# Tuning a nanobody against a bacterial ABM domain protein

The target is a bacterial ABM domain-containing protein. The site is a largely helical surface where two separate stretches of its chain come together, and the binder is a nanobody (VHH).

Target sequence: MTITKRVTFIAKEGDEAKMKELLTAMVIPSKAEDGCILYDIYQYENNPRKFMAVETWRDEVALDGHKASAHYAVYKSSYEPFCDSKYSDELEILG

Starting nanobody: QVQLQESGGGLVQAGGSLRLSCAASGHTSGIIFVGWFRQAPGKEREFVGAITWRIDVTSYADSVKDRFTISRDNAKNTVYLEMNNLKPEDTAVYYCAALVRYVTRGGRIYAIEYWGQGTQVTVSS

Predicted structure:
């Protein structure tokens, strides 16, 4: 069955632009992956430090492929110095 | 299209140094990042480090932090991996990979991941 996740990032104060660039770089290559149904990243209008990714994958195999990708490895290794906190939720699609 | 060619691999004694190069040619204007990966016999390919193009942020796997340095030469479209204080466990085939953005005539944006053929690094004890 599909897998839907929400990931929230809070950038360190002053690192908003670096976090934005790193997260933006994930969008196009993630959308191009086989089994990617949805991959969108948002920055909050009233809090430039806060970002949210919403992603839906066709199945666990597709998500595993995402986590094995070069763009995922680069993002995963690069973002922490610019991030105060990150947390995620698994979601069920209601429509 | 983008072509990636690694070079600089070889045999080195433990504690020694090597510098690998990843030369990119073709549609290099769209590069988003260049990363280094390695694969030892019987193991899965693992991330070594990367450099992002627009903000010039370098990152490294914990196992190589403080020993390896990534830099680039913009004029040559070449990324370097400087490996110091090499250990036998660094023995692997080293690959570079690039993520490249394209825009079609209709304005659609897509990205393609390219990989080099690899260069062998062997660290003798």
């Amino acid at each position: 069955m599909t897998i839907t996740k929400r990931v929230t990032f809070i950038a360190k104060e002053g690192d908003e632009a670096k976090m934005k660039e790193l997260l933006t770089a994930m969008v196009i290559p993630s959308k191009a992956e086989d089994g990617c149904i949805l991959y969108d990243i948002y920055q909050y209008e009233n809090n430039p430090r806060k970002f949210m990714a919403v992603e839906t994958w066709r199945d666990e195999v597709a998500l595993d492929g995402h986590k094995a990708s070069a763009h995922y490895a680069v993002y995963k290794s690069s973002y922490e110095p610019f991030c105060d906190s990150k947390y995620s939720d698994e979601l069920e699609i209601l429509g | 299209q983008v072509q990636l060619q690694e070079s600089g691999g070889g045999l080195v004694q433990a504690g020694g140094s090597l510098r690998l190069s990843c030369a990119a040619s073709g549609h290099t204007s769209g590069i988003i990042f260049v990363g280094w990966f390695r694969q030892a016999p019987g193991k899965e390919r693992e991330f070594v480090g990367a450099i992002t193009w627009r903000i010039d942020v370098t990152s490294y796997a914990d196992s190589v932090k403080d020993r390896f340095t990534i830099s680039r030469d913009n004029a040559k479209n070449t990324v370097y991996l400087e490996m110091n204080n090499l250990k036998p466990e660094d023995t692997a085939v080293y690959y570079c990979a690039a993520l490249v953005r394209y825009v079609t005539r209709g304005g659609r944006i897509y990205a393609i991941e390219y990989w080099g053929q690899g260069t062998q690094v062997t660290v003798s004890s």

Numbering runs sequentially along each chain and follows no antibody scheme. One side of the site carries target E21, L22, A25, I28 and P29, and the other carries A70, H71, A73, V74, S77, S78 and F82. The nanobody meets this fairly hydrophobic surface with all three CDR loops and its framework residues F37 and F47.

Each variant is built from and compared with the incumbent, the best design so far. All structures and effects on binding are computed, and none has been tested experimentally.

## 1. V103R

Binder V103, in CDR3, makes no lasting contact with the target. Carrying V103R, the binder forms a predicted interaction that roughly matches the incumbent's. Arginine finds no steady partner either, which probably explains why the extra size and charge are tolerated. Valine stays.

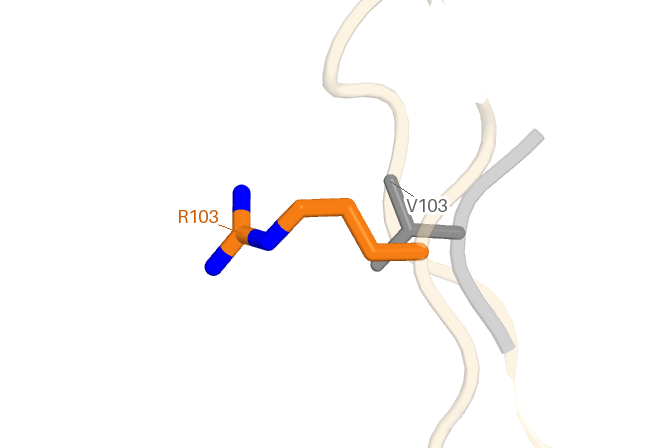
V103R is shown with the old side chain in gray and the new in orange; target residues, blue in other close-ups, are too distant to be drawn. Only one of the repeated predictions is pictured each time, with dashes for its possible hydrogen bonds; the text counts only contacts that most of the models share.

## 2. I55V

In CDR2, I55 rests against target E21 and L22. The binder is altered by I55V, and its modelled grip loosens. The variant cannot be placed reliably on the target, so its contacts are unknown. Valine is one carbon smaller and may fall short of the surface that isoleucine covers, and the mutation is dropped.

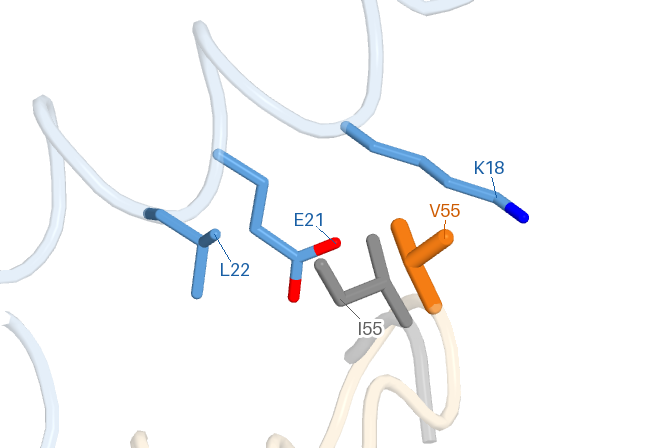
Binder I55V is shown beside target K18, E21 and L22.

## 3. A111K

The methyl group of A111, in CDR3, sits against target P29. In the calculations, A111K appears to compromise binding severely, and alanine stays. No dependable arrangement of the complex emerges. A plausible reason is that lysine brings a charge toward the nonpolar I28 and P29 of the target, where shedding its water would go uncompensated.

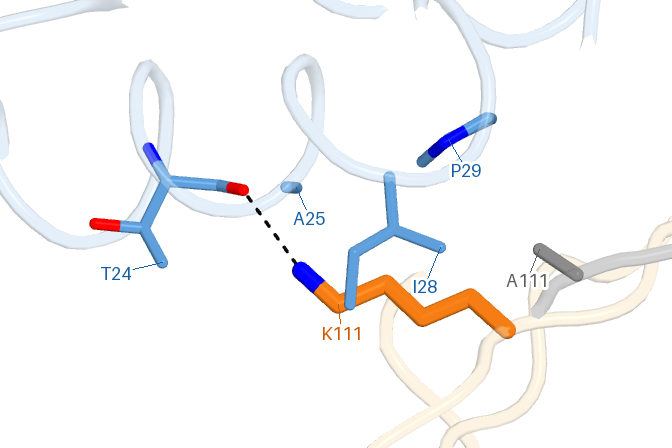
Binder A111K is shown with target T24, A25, I28 and P29.

## 4. F33L

The ring of F33, in CDR1, lies against target A70, H71 and V74. For F33L, the model expects binding to fall sharply, so the incumbent stands. The new geometry is too uncertain to read. Since leucine is also hydrophobic, the loss suggests that the ring's flat shape and reach matter here.

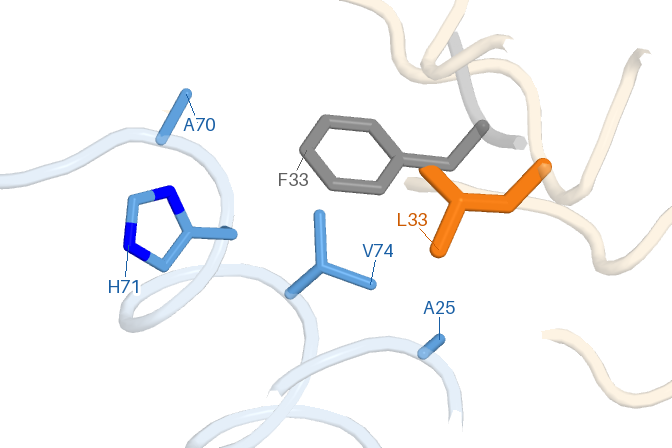
Binder F33L is shown with target A25, A70, H71 and V74.

## 5. I55E

This variant puts an acid in place of the CDR2 isoleucine that touches target E21 and L22. The binder with I55E is predicted to bind far less avidly than the incumbent and is discarded. Its placement is unresolved, but a carboxylate would probably repel target E21 and make a poor neighbor for L22. Together with I55V, this argues for a full-sized nonpolar side chain.

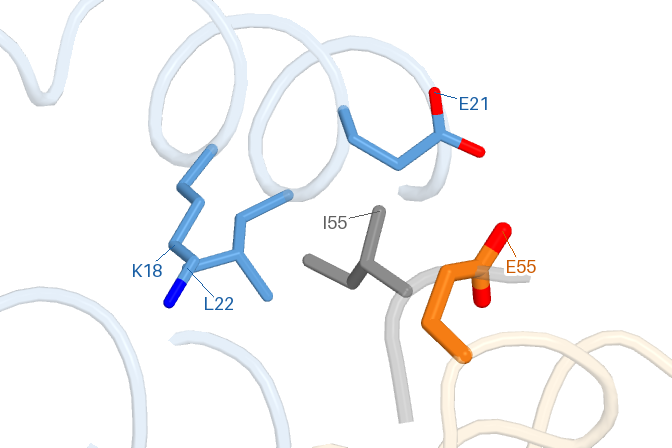
The I55E variant is laid onto the earlier design's pose, near target K18, E21 and L22.

## 6. A111Q

Back in CDR3, the alanine touching target P29 becomes glutamine. Here the prediction is that the variant binds better, and it becomes the incumbent. Q111 keeps the P29 contact and also reaches target I28, while binder F33 loses touch with target A70. The likely gain is that a longer side chain covers more of the patch without the charge that lysine brings.

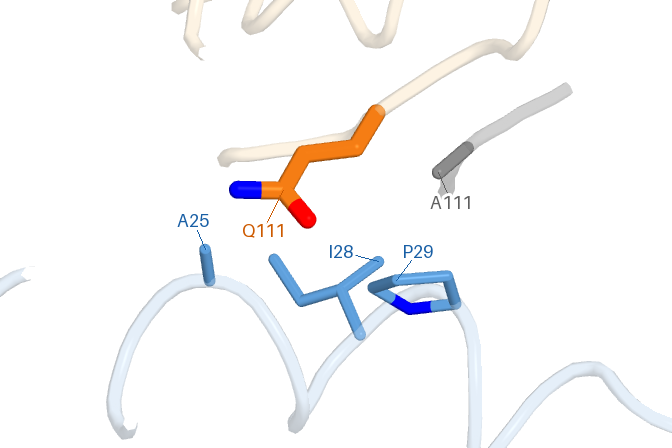
Binder A111Q is shown with target A25, I28 and P29.

## 7. F33Y, Y110L and Q111M

Binder F33 now touches target H71 and V74, while in CDR3 Y110 grazes target I28 and Q111 lies against I28 and P29. Carrying F33Y, Y110L and Q111M, the binder forms a stronger predicted interaction than the incumbent, and all three mutations go forward.

M111 spans target A25, I28 and P29. Y33 keeps V74 but gives up H71, and L110 has no persistent contact. Flexible, nonpolar methionine looks well suited to its patch, but the mutations arrive together and none can be credited alone.

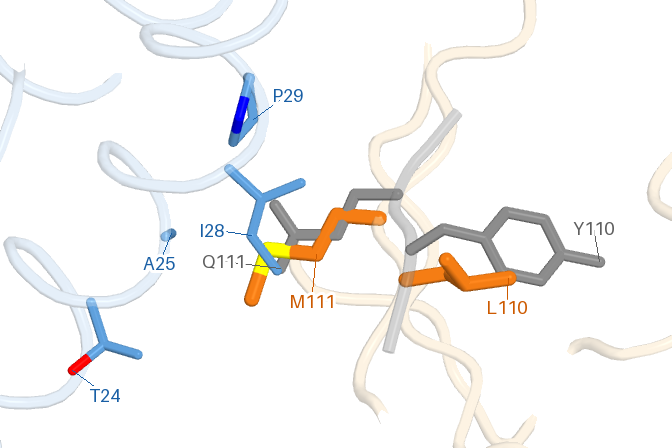
Binder Q111M and Y110L are shown with target T24, A25, I28 and P29.

## 8. Y33R

The new CDR1 tyrosine leans on target V74. With Y33R, the binder's computed grip is greatly loosened, and tyrosine is retained. There is no trustworthy structure from which to read contacts. Arginine presumably suffers both from losing the aromatic ring and from bringing a charge up to the target's valine.

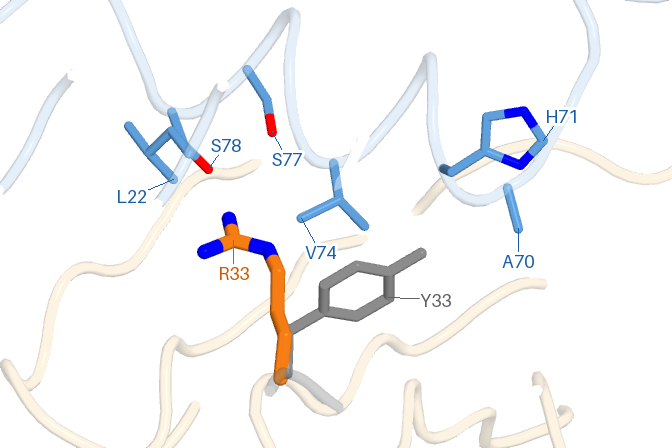
The Y33R variant is laid onto the earlier design's pose, with target L22, A70, H71, V74, S77 and S78.

## 9. L99I

Binder L99, in CDR3, contacts target P29. In the modelling, L99I appears to weaken binding drastically, so leucine stays. The variant has no well-defined position on the target, and contacts cannot explain the result. Isoleucine has the same atoms but branches closer to the backbone, which could disturb the local fit or the shape of the loop.

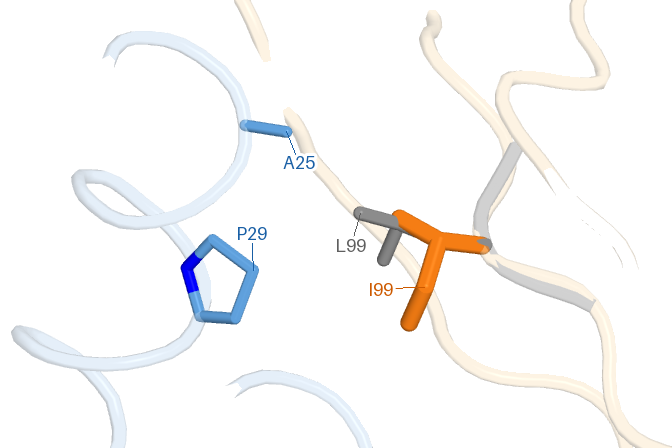
The L99I variant is laid onto the earlier design's pose, beside target A25 and P29.

## 10. I109V

Further along CDR3, I109 sits against target I28. For I109V, the model expects binding to hold about level, and the incumbent is kept. Valine still reaches I28, so the missing carbon seems dispensable. The same substitution carries a predicted cost at binder position 55, showing how much a conservative change depends on its surroundings.

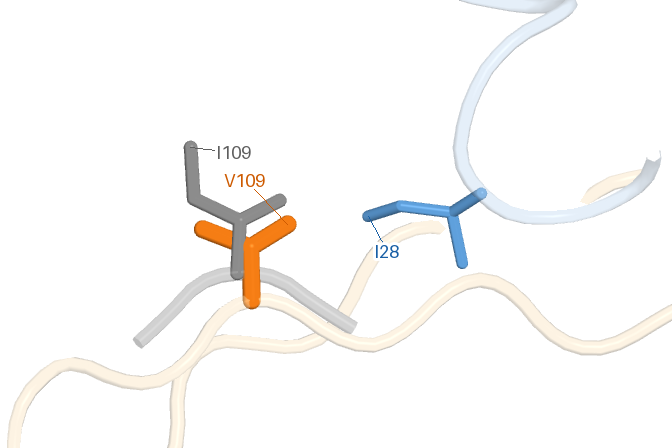
Binder I109V is shown next to target I28.

## 11. Y33N

A small polar amide replaces the CDR1 ring that touches target V74. The binder with Y33N is expected to bind much less avidly than the incumbent and is set aside.

N33 still contacts V74. Elsewhere, binder E113 gains a hydrogen bond to target H71, and binder R54 loses its salt bridge to target E21. These distant changes suggest that the ring helps seat the whole nanobody, which would also fit the leucine and arginine results.

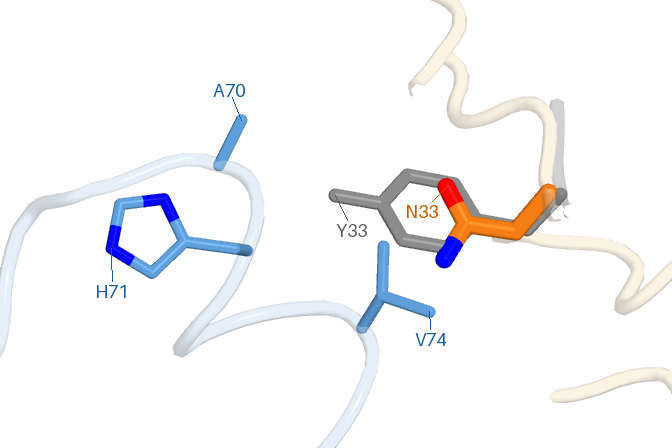
Binder Y33N is shown with target A70, H71 and V74.

## 12. T52I, S59R and I109P

In CDR2, T52 only brushes target L22 and S78, while S59 nestles against S77 and S78 and hydrogen bonds to both. In CDR3, I109 touches target I28. The computed verdict on T52I, S59R and I109P together is that the variant binds worse, and none is kept.

I52 now engages target L22 and V74, and P109 still meets I28. R59 lies along target S77, S78 and P81 and bonds to the S77 backbone, but the hydrogen bond to S78 is gone. That loss, or proline's constraint on CDR3, may outweigh the added contact, though the effects cannot be separated.

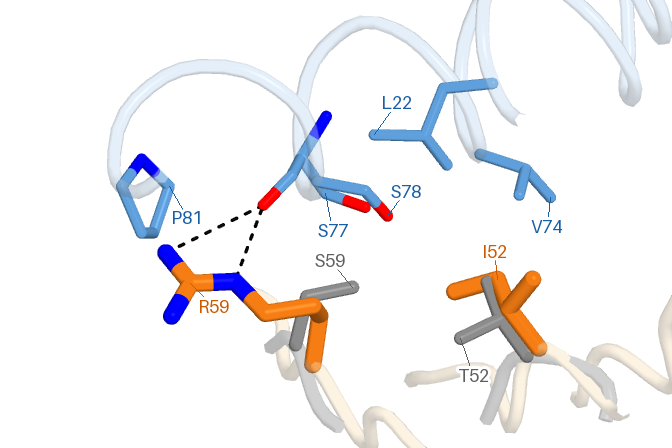
Binder S59R and T52I are shown with target L22, V74, S77, S78 and P81.

## 13. R54L

Binder R54, in CDR2, lies against target E21 and forms a salt bridge with it. Carrying R54L, the binder makes a weaker modelled interaction than the incumbent, so arginine remains. Leucine still touches E21 but cannot pair with its charge, which points to the salt bridge as the useful part of this contact.

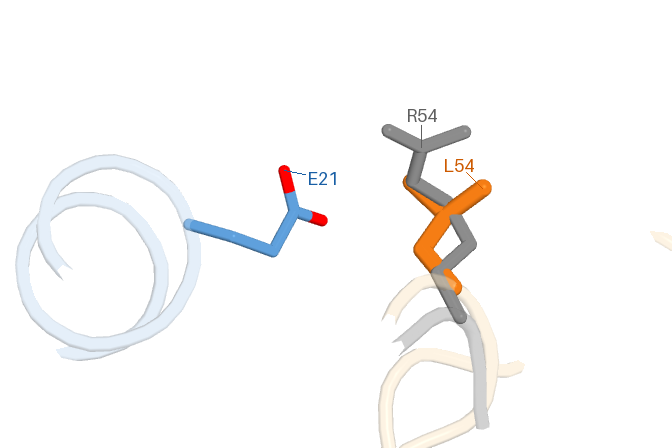
Binder R54L is shown next to target E21.

## 14. T52W

Binder T52 still makes only glancing contact with target L22 and S78. The binder is altered by T52W alone, and its predicted grip tightens, making this the incumbent.

Tryptophan touches target E21, L22 and A25 on one side of the site and V74 and S78 on the other, and it hydrogen bonds to S78. The broad indole probably fills space that threonine leaves open between the helices, while its NH offers a polar partner for the serine.

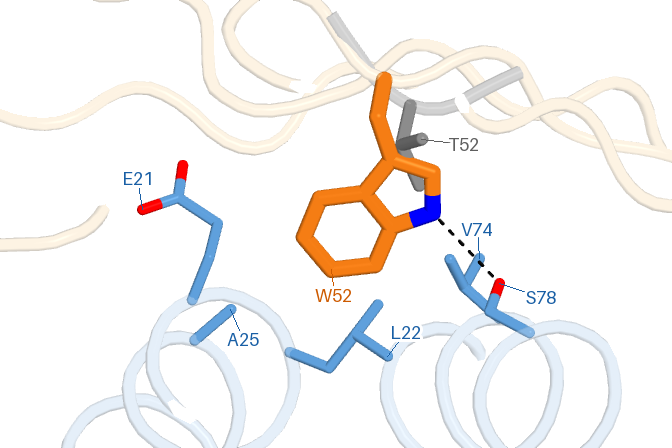
Binder T52W is shown among target E21, L22, A25, V74 and S78.

## 15. I32L, L99Y and M111K

In CDR1, I32 skims target E21 and A25. In CDR3, L99 now contacts target A25 and P29, and M111 covers A25, I28 and P29. In the prediction, combining I32L, L99Y and M111K appears to compromise binding heavily, and the incumbent stands.

L32 just grazes E21, and Y99 keeps leucine's contacts while adding a hydrogen bond to the A25 backbone. K111 retains only I28. Binder V57 gains target S78, but binder W52 and I109 lose E21 and I28, respectively. Lysine is a natural suspect given A111K, although tyrosine may also crowd the sensitive position 99.

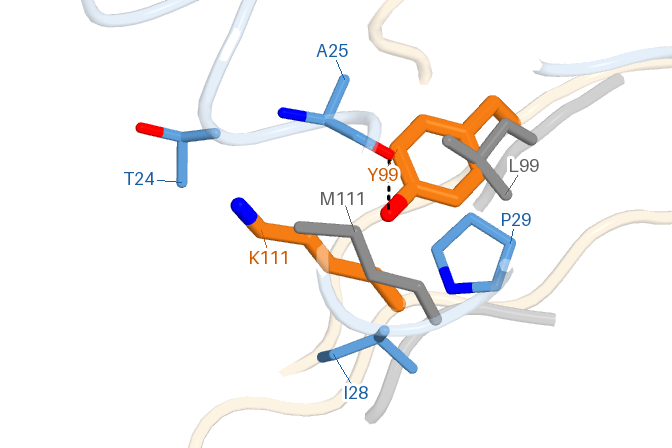
Binder M111K and L99Y are shown with target T24, A25, I28 and P29.

## 16. Y33N, L110I and M111N

Binder Y33 rests on target V74, L110 now lightly touches I28, and M111 spans A25, I28 and P29. For Y33N, L110I and M111N together, the model expects binding to fall, and they are not adopted.

N33 keeps V74 and I110 remains marginal, while N111 holds I28 and P29 but misses A25. Losing the ring probably contributes, as Y33N alone suggests, and the shorter, polar residue at 111 may too. The contacts do not explain why the drop is milder than in variant 11, though the incumbent differs.

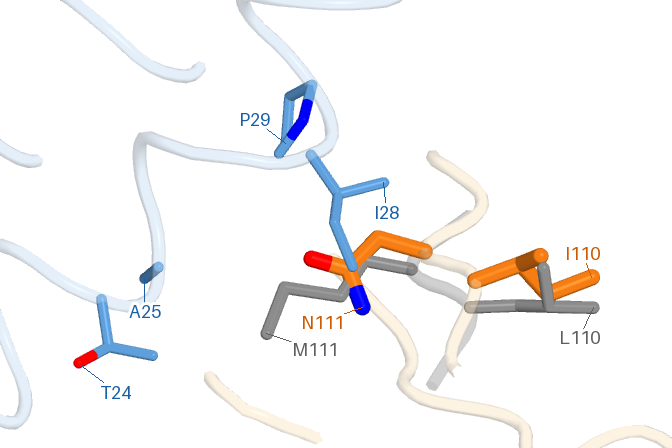
Binder M111N and L110I are shown with target T24, A25, I28 and P29.

## The final design and what the target wants

The best design is variant 14, which differs from the start by F33Y, T52W, Y110L and A111M, the last reached by way of glutamine. It is predicted to bind far better than the starting nanobody, and its interface is modelled with confidence.

Final sequence: QVQLQESGGGLVQAGGSLRLSCAASGHTSGIIYVGWFRQAPGKEREFVGAIWWRIDVTSYADSVKDRFTISRDNAKNTVYLEMNNLKPEDTAVYYCAALVRYVTRGGRILMIEYWGQGTQVTVSS

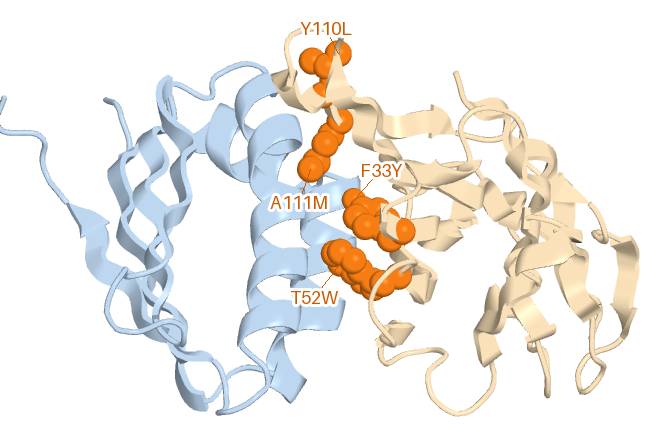
The final complex is shown with the target in pale blue, the binder in pale orange and the side chains that differ from the start as orange spheres.

The predictions favor a binder that covers both sides of the site with closely fitted, mostly nonpolar side chains. Tryptophan at binder position 52 bridges the helices, and an aromatic ring at 33 sits on target V74. The patch of target A25, I28 and P29 favors leucine at binder position 99 and a long, uncharged residue such as methionine or glutamine at 111, while 109 accepts isoleucine or valine.

Around these, the models favor binder I55 against target K18, E21 and L22, and R54 paired with E21. Binder S59 hydrogen bonds to target S77 and S78 and seems worth keeping, though it is never changed alone. Binder F37, F47, A50, V57 and W115 complete the surface facing target A70 through F82, but their preferences are untested.

The changes to avoid, on these predictions, are lysine at binder position 111, an acid or a shorter side chain at 55, and loss of the ring at 33 or the positive charge at 54. Shape deserves as much care as polarity, since even exchanging leucine for isoleucine at 99 carries a large predicted cost.